Mutating a nanobody against a Pedobacter nuclear transport factor 2 family protein

The starting design was a 125-residue nanobody that sat on its target mainly through CDR3, with help from CDR2. The target was a nuclear transport factor 2 family protein from an unclassified Pedobacter, possibly just one domain of it. Nobody measured binding here: every structure and outcome came from a structure prediction model.

Target sequence: METAVVNTKEFILSLIEAFDNNDVESILEHLSDDIEWTIIGHETLSGKNNIEEFFKAHPDMKMLSSTKDHMIIDGDSVAVNGEVDCVNESTGNRQDMFYCDIYDLKDGKVQRMTSYCVDKKQPEQEF

Starting nanobody: DVQLVESGGGLVQPGGSLRLSCAASGRTSSIYLTGWFRQAPGKEREFVVAITRGGRTYDAVSLEGRFTISRDNAKNTVYLQINSLRPEDTAVYYCASSTSRFTFFFDSVNHYHYWGQGTLVTVSS

Modelled complex:
Amino acid sequence: METAVVNTKEFILSLIEAFDNNDVESILEHLSDDIEWTIIGHETLSGKNNIEEFFKAHPDMKMLSSTKDHMIIDGDSVAVNGEVDCVNESTGNRQDMFYCDIYDLKDGKVQRMTSYCVDKKQPEQEF
Amino acid sequence: DVQLVESGGGLVQPGGSLRLSCAASGRTSSIYLTGWFRQAPGKEREFVVAITRGGRTYDAVSLEGRFTISRDNAKNTVYLQINSLRPEDTAVYYCASSTSRFTFFFDSVNHYHYWGQGTLVTVSS
């Protein structure tokens, strides 16, 4: 019987690839109906409909690339950290961030996501 | 419960400069990002610049650096310095603020929770 860490790792990597490709439909397919996504310092999005509305509110925001510096798996919880590069395609404006995402799985779906993001650039005029 | 009031708009000649002010009142400690947007006749509201509580700035790539944002902490006021004014800069300029520490959406109108009523800048042709 194959369940284990390998299946969890492949599932989360597939979800991360869906984020990297800006594939909202695929992202939603990885989530449970009772998903809670907390973006620390911003808001908590509950349920797939609210998450879909979140993406619809920012249709031109795309993730250009990301890294996976560490992936830590402990049972049904996964933590991934790295760097992400994003663009607003309607304006050309870009933002580079450090991230840490924590995924909690239930019944083969992500039930909870917690995201920490830190802007990489520092004010040039302040020391 | 934040209120934003813009001032400093008016009629200016091409090549001139203008400084707009955005005075914030109310629960100003909840503000993490303040930005300027503009809306020219017949166009959508367009991002100009923004500044975080910590002084980090974001500039619209399309505006070629002619717009500078700054902050006066003592007065709870954010300024927009507009240089080398062109007729194309004619617009209503809006101040906006966000209570979110997440700056990913700094150029999106949907990210900003509070808005001023705007101040008109007219550049003569």
């Amino acid at each position: 019987m194959e369940t284990a860490v390998v299946n969890t790792k492949e599932f989360i990597l597939s979800l991360i690839e869906a984020f990297d490709n800006n594939d909202v439909e695929s992202i939603l397919e990885h989530l449970s109906d009772d998903i809670e996504w907390t973006i620390i310092g911003h808001e908590t999005l509950s349920g797939k409909n609210n998450i879909e509305e979140f993406f619809k509110a920012h249709p031109d925001m795309k993730m250009l690339s990301s890294t996976k510096d560490h992936m830590i798996i402990d049972g049904d919880s996964v933590a991934v950290n790295g760097e992400v590069d994003c663009v607003n395609e309607s304006t050309g404006n870009r933002q580079d961030m450090f991230y840490c995402d924590i995924y909690d799985l239930k019944d083969g779906k992500v039930q909870r996501m917690t995201s920490y993001c830190v802007d990489k650039k520092q004010p040039e005029q302040e020391f | 419960d934040v209120q934003l009031v813009e001032s400093g708009g008016g009629l200016v000649q091409p090549g001139g400069s203008l400084r707009l002010s955005c005075a914030a009142s109310g629960r100003t400690s909840s503000i993490y990002l303040t930005g300027w947007f503009r809306q020219a006749p017949g166009k959508e509201r367009e991002f100009v610049v923004a500044i975080t509580r910590g002084g980090r700035t974001y500039d619209a790539v399309s505006l070629e650096g002619r717009f500078t944002i700054s902050r006066d902490n003592a007065k709870n006021t954010v300024y927009l310095q507009i240089n080398s004014l062109r007729p194309e800069d004619t617009a209503v300029y809006y101040c906006a603020s966000s209570t979110s520490r997440f700056t990913f959406f700094f150029d999106s109108v949907n990210h900003y929770h509070y808005w001023g009523q705007g101040t008109l800048v007219t550049v003569s042709s």

Numbering runs sequentially along each chain, with no antibody scheme. In the binder's CDR3, S100 and R101 lay against target G41 and H42, while F102, F104 and F105 covered a largely hydrophobic surface including target I39, F54, M61, C86, M97 and C117. Binder T103, F106 and D107 met the polar stretch from target N88 to Q95. In CDR2, R56 and Y58 both reached target D119.

With G55T and R56K in CDR2, recognition of the target was predicted to deteriorate. Binder G55 had only grazed target Q125, whereas R56 had formed a salt bridge with target D119 and rested on K121. Lysine keeps the charge, and threonine restricts a backbone that glycine leaves flexible. The variant could not be docked reliably, so neither mutation could be singled out, and the start remained the running best.

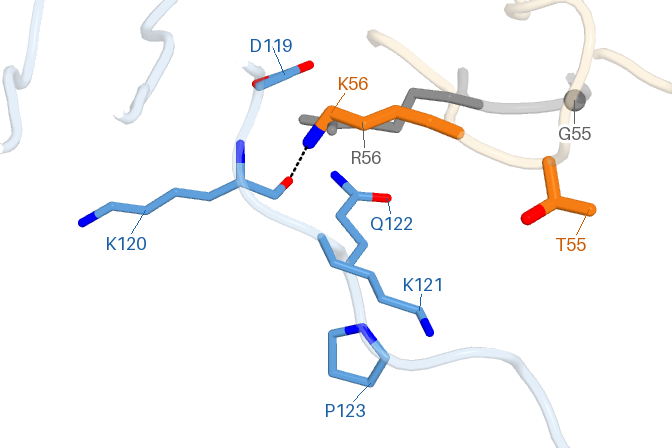
R56K and G55T beside target D119 to P123, with old side chains in gray, new ones in orange and target residues in blue. Here and below, any dashes link polar atoms that lie close in one sampled model; only those that persist from model to model count as bonds in the text.

R56V and H113K on the binder sent predicted binding up against the running best. Valine gave up the salt bridge to target D119 and lay along target K121, Q122 and P123, where proline and the lysine's carbon chain plausibly suit a small hydrophobe. Binder V61 also gained contact with target G92. Position 113, in CDR3, had no lasting contact before or after, although an indirect contribution was possible. Both mutations were carried forward.

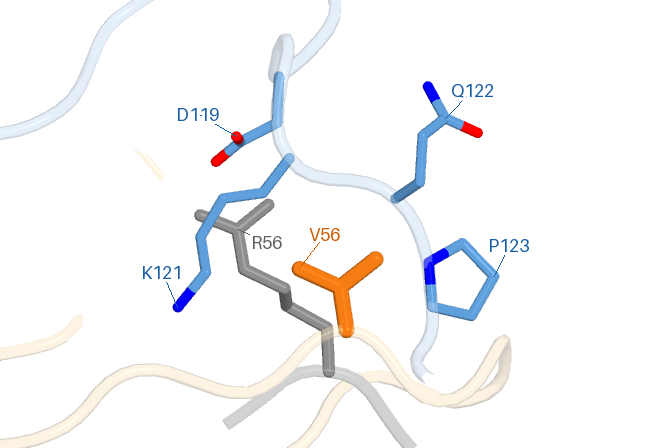
R56V with target D119, K121, Q122 and P123.

In the G55D and Y58G variant, the modelled bond with the target was far weaker than in the running best. Binder Y58 had hydrogen-bonded to target D119 and packed against it, and glycine removed that whole side chain. Aspartate at binder 55 meanwhile put a negative charge where glycine had skimmed target P123 and the acidic E124. Either could have hurt, and no dependable pose emerged to tell them apart.

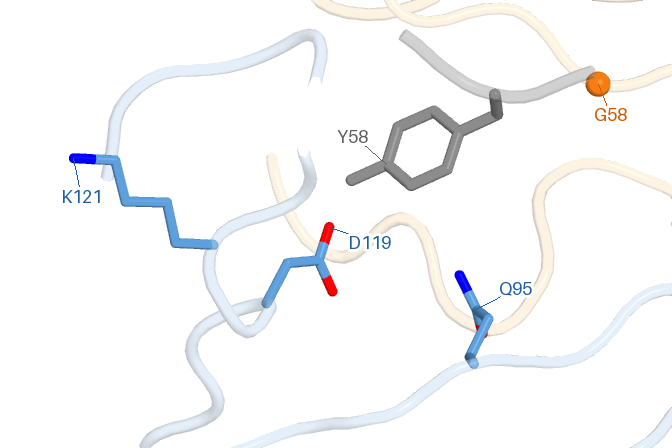
Y58G near target Q95, D119 and K121.

For the R101S and F102M variant, the predicted strength of binding persisted at about the same level. Binder 101 bonded to target G41 backbone to backbone, which serine did just as arginine had. Methionine at binder 102 kept the phenylalanine's contacts with target I39 and H42 but lost C117. A flexible hydrophobe seemed acceptable there, at least in this pairing. Neither mutation was kept.

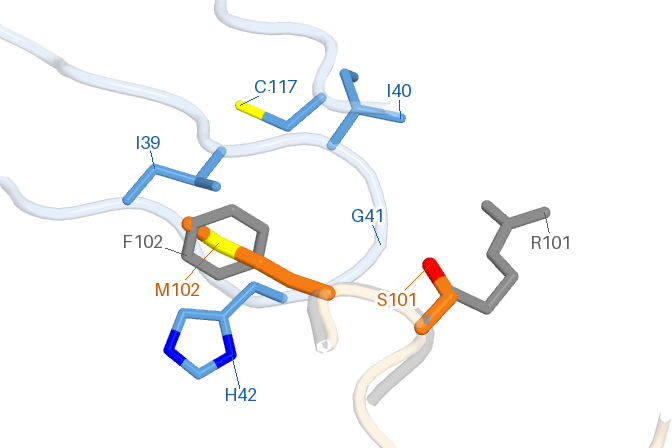
F102M and R101S with target I39 to H42 and C117.

With Y58E and T103I, the binder was predicted to hold the target far less firmly, and its placement became uncertain. Glutamate replaced the ring of binder Y58 with a negative charge next to target D119, a likely repulsion. Isoleucine removed the hydroxyl from binder T103, which had hydrogen-bonded to target Q95. Both changes looked chemically unfavorable, and their shares of the loss stayed unknown.

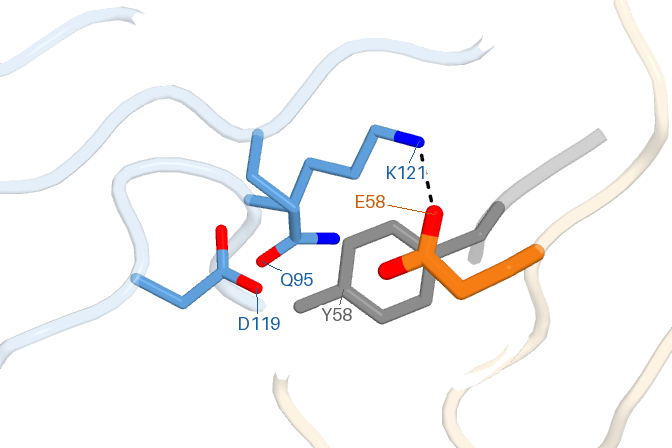
Y58E beside target Q95, D119 and K121.

When V56I and Y58Q were made, computed recognition deteriorated sharply, with no trustworthy pose. Isoleucine added just one carbon where binder V56 met target K121 to P123. Glutamine could in principle still donate a hydrogen bond to target D119, but it lacks tyrosine's flat, rigid surface. Every large loss so far had removed the ring at binder 58, which suggested that the ring mattered, though a second mutation always came along.

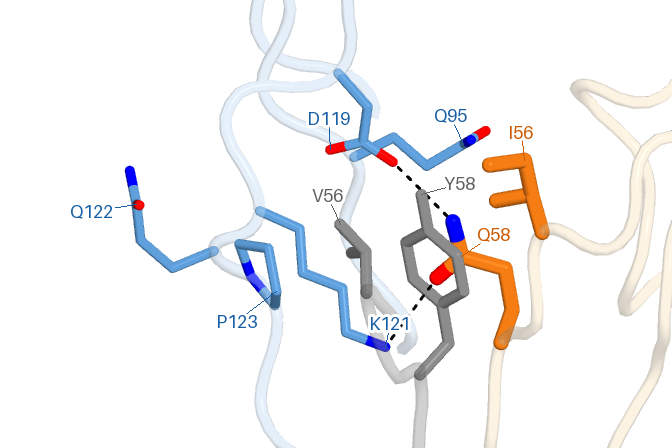
Y58Q and V56I with target Q95, D119 and K121 to P123.

I51V and R101S on the binder moved predicted binding up from the running best. Serine kept the backbone pairing with target G41 and added a side-chain hydrogen bond to that residue's backbone, a natural job for a short hydroxyl. Binder 51, in CDR2, made no stable target contact as either residue. Nearby, binder T57 gained a hydrogen bond and packing with target E124, while binder V61 lost G92. Since R101S had brought no gain alongside F102M, serine alone could not be credited. Both mutations joined the running best.

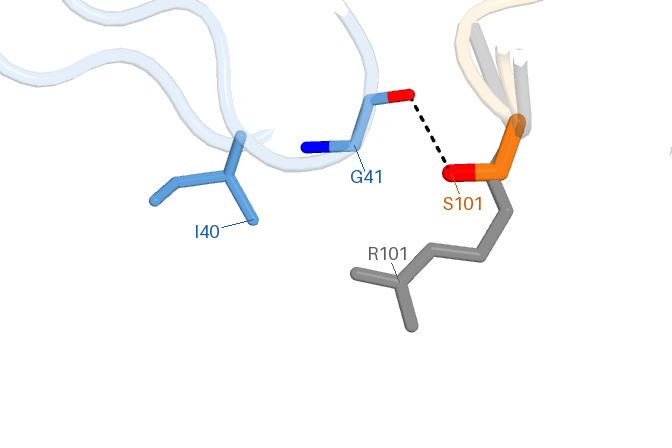
R101S against target I40 and G41.

In the T57S and S100N variant, the computed bond was weaker than in the running best. Serine at binder 57 kept the hydrogen bonds to target K121 and E124 but, lacking threonine's methyl, stopped packing on E124. Asparagine at binder 100 still bonded to and leaned on target H42, yet lost the hydrogen bond to the G41 backbone. These modest losses may have added up.

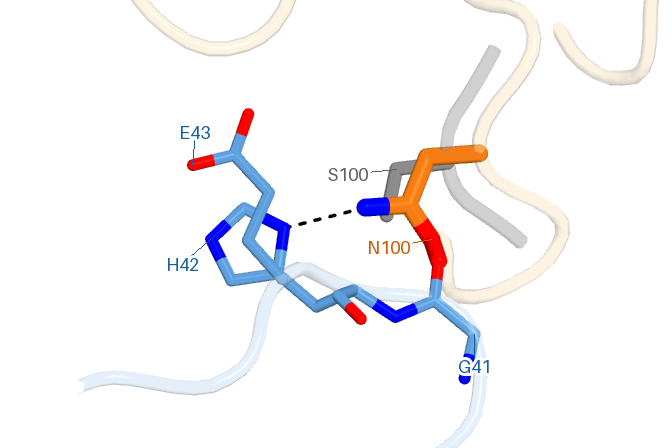
S100N with target G41, H42 and E43.

For the S100G and F106P variant, the expected strength of binding shrank greatly. Glycine at binder 100 gave up serine's hold on target G41 and H42. Binder F106 had covered target N93 and Q95, whereas proline hardly reached Q95. The nanobody shifted: its Y32 picked up target D119 and its Y58 met N93, but V56 left target P123 and T57 lost its bonds to K121 and E124. Stripping CDR3 in two places, with a proline constraining its backbone, apparently unsettled CDR2 too.

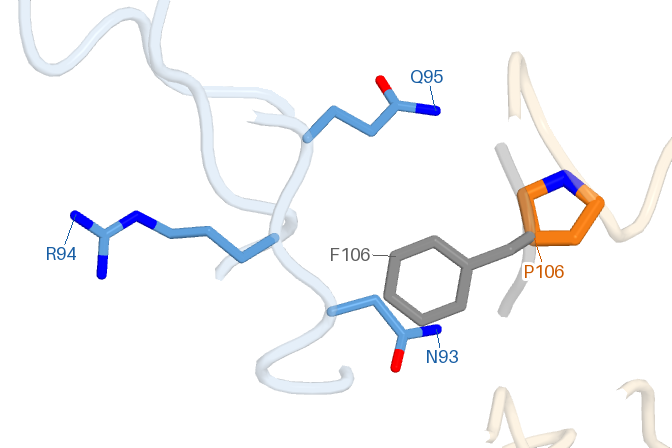
F106P beside target N93, R94 and Q95.

With V56A and F106W, the modelled binder held the target less firmly. Alanine only brushed target K121 and P123, where valine had packed. Tryptophan looked good locally, still covering target N93 and Q95 and adding a hydrogen bond to Q95. However, binder F104 traded its backbone bond to Q95 for packing, and binder S100 stopped packing on target H42, although binder Y58 gained K121. The bigger ring may have nudged CDR3, but the smaller residue at 56 could also have contributed.

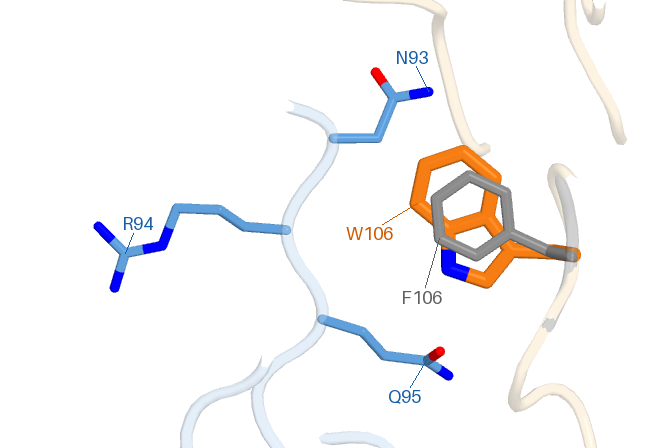
F106W beside target N93, R94 and Q95.

When S100N and S101T were made, predicted recognition continued essentially unaltered. Both binder serines had hydrogen-bonded to the target's G41 and H42 region, and their larger replacements only skimmed it, while binder F102 gained packing on target G41. The contacts did not explain why this cost so little. It did show that S100N was not always harmful, and that these bonds were not individually essential. The running best stayed as it was.

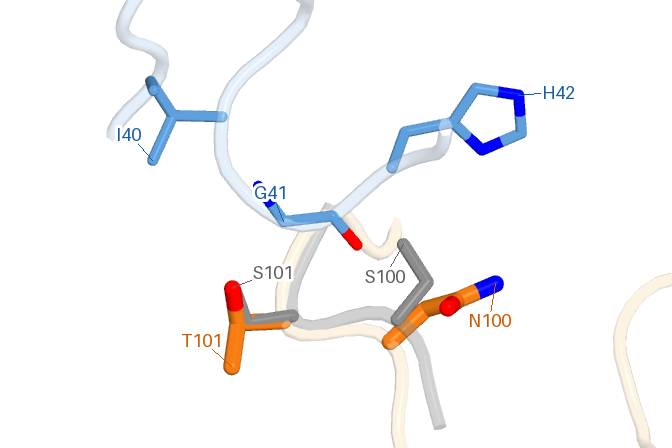
S100N and S101T with target I40, G41 and H42.

Y58F and H111Y on the binder left predicted binding flat against the running best. Without the hydroxyl, binder 58 left target D119 and packed on Q95, while binder T103 took over the bond to D119. Binder V56 lost target P123, and T57 lost its bonds to K121 and E124. Binder 111, which had grazed target H42, made no regular contact as tyrosine. Set beside the glycine, glutamate and glutamine variants, this suggested that the ring at 58 mattered more than its hydroxyl. The pair was not adopted.

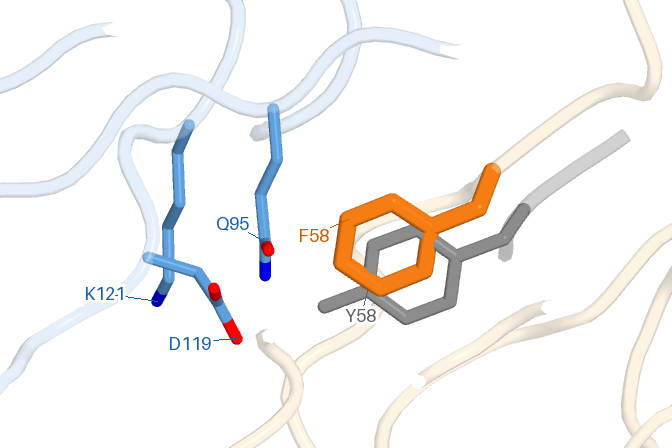
Y58F near target Q95, D119 and K121.

In the G54Y and F104M variant, the predicted bond was stronger than in the running best. Methionine at binder 104 kept the packing on target C86 and M97, but dropped target M61 and the backbone bond to Q95. A flexible side chain may fit between those sulfur-containing residues more easily than a rigid ring. Binder 54 had only marginal contact with target P123 before and after, and binder Y58 gained packing on target K121. The contacts gave no clear reason for the improvement, and both mutations were carried forward.

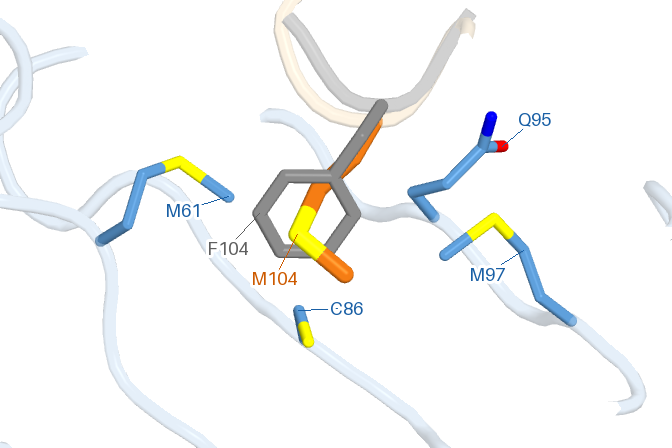
F104M with target M61, C86, Q95 and M97.

For the Y54W and G55L variant, the computed strength of binding shrank. Tryptophan at binder 54 got no more purchase on target P123 than tyrosine had. Leucine at binder 55 gained a backbone-to-backbone bond with target E124, and binder T103 gained one from its side chain to target D119, so the contacts did not account for the decline. Every variant replacing binder G55 had lost ground, hinting that the loop needed glycine's flexibility, though that change was never tested alone.

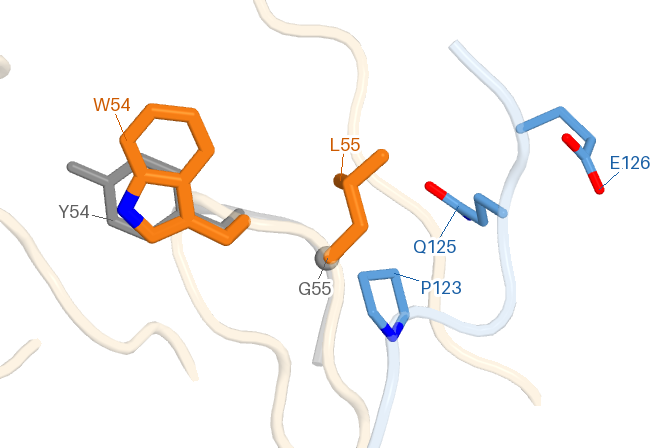
G55L and Y54W near target P123, Q125 and E126.

With F105Y and D107S, the binder was expected to hold the target far less firmly, and no reliable pose was found. Binder F105 had nestled against target F54, H58 and M61, where an added hydroxyl might be buried without a partner. Binder D107 had accepted hydrogen bonds from target N88, T91 and N93, a network that the shorter, uncharged serine probably could not span. At least one of these positions seemed important.

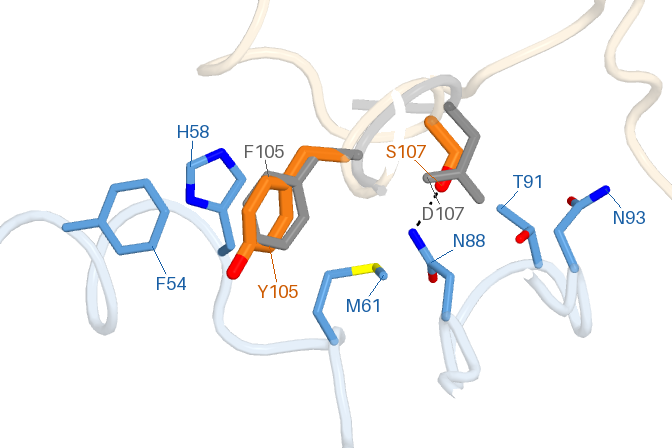
F105Y and D107S with target F54, H58, M61, N88, T91 and N93.

When T57W and T103Y were made, modelled recognition deteriorated severely. Tryptophan at binder 57 kept the backbone bond to target K121 and gained a hydrogen bond and packing with E124. Tyrosine at binder 103 spread over target H42, Q95 and D119 but lost threonine's backbone and side-chain bonds to Q95. Despite new packing elsewhere, binder V56 left target K121, S100 stopped packing on H42, and S101 lost its backbone pairing with G41. The added bulk probably pushed the loops out of register.

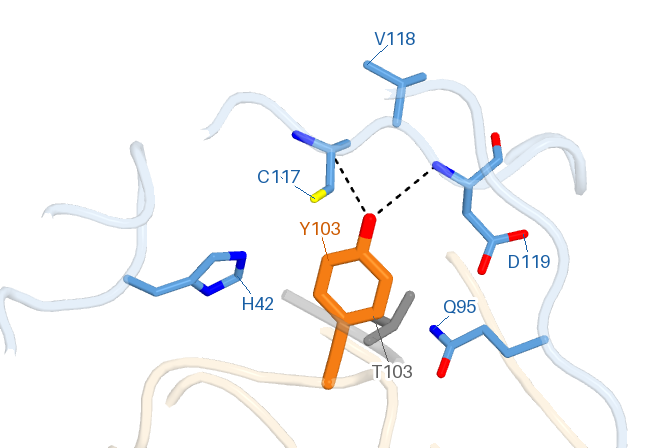
T103Y among target H42, Q95 and C117 to D119.

Y54H and V56A on the binder kept predicted binding about level with the running best. Alanine at binder 56 retained target K121 but let go of Q122 and P123, while histidine at binder 54 settled onto P123, perhaps compensating. Binder M104 also gained packing on target Q95. So V56A, earlier part of a loss with F106W, was tolerable in this setting. Neither mutation was kept.

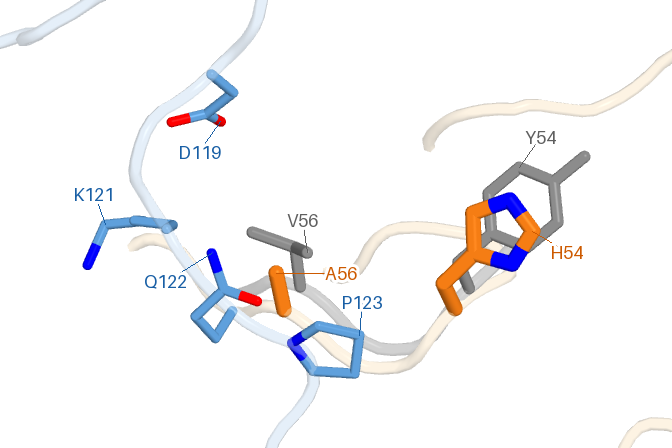
V56A and Y54H with target D119 and K121 to P123.

In the T103P and S108F variant, the computed bond was far weaker than in the running best. Proline at binder 103 kept a backbone bond to target Q95 but lost the side-chain one. Phenylalanine at binder 108 packed on target H58, M61 and N88, where serine had scarcely touched H58. Other contacts appeared too, but binder Y58 left target K121, S100 stopped packing on H42, and S101 lost its backbone pairing with G41. The resemblance to the T103Y variant pointed toward position 103, without clearing S108F.

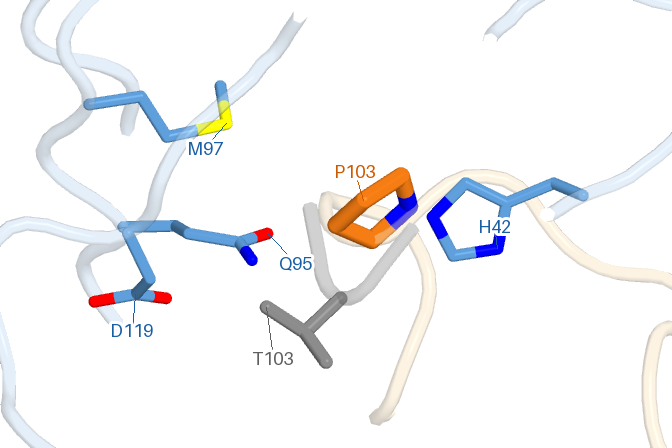
T103P with target H42, Q95, M97 and D119.

The overall best was the design reached with G54Y and F104M, which also carried I51V, R56V, R101S and H113K. Its predicted binding was far better than that of the start, although confidence in the modelled interface was only moderate.

Final nanobody: DVQLVESGGGLVQPGGSLRLSCAASGRTSSIYLTGWFRQAPGKEREFVVAVTRYGVTYDAVSLEGRFTISRDNAKNTVYLQINSLRPEDTAVYYCASSTSSFTMFFDSVNHYKYWGQGTLVTVSS

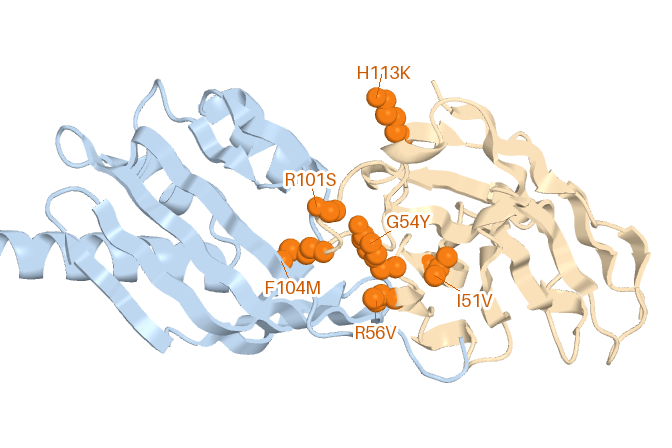
The whole final complex, with the target in pale blue, the binder in pale orange and side chains that differ from the start as orange spheres.

Bearing in mind that mutations always came in pairs, the predictions favored a CDR3 with a hydrophobic center and polar edges. That meant phenylalanine or methionine at binder 102 against target I39 and H42, methionine at 104 against target C86 and M97, and phenylalanine at 105 against target F54, H58 and M61. Around these, they favored threonine at binder 103 for target Q95, phenylalanine at 106 over target N93 and Q95, and aspartate at 107 for target N88, T91 and N93. Small polar residues suited binder 100 and 101 beside target G41 and H42, with some latitude.

In CDR2, the predictions favored glycine at binder 55, a small hydrophobe at 56 along target K121 to P123, threonine at 57, and an aromatic ring at 58 near target D119. They argued against removing that ring, replacing binder T103, putting proline at 103 or 106, or changing F105 and D107 together. They also discouraged adding bulk just to collect contacts, since several variants gained contacts locally and still lost predicted affinity.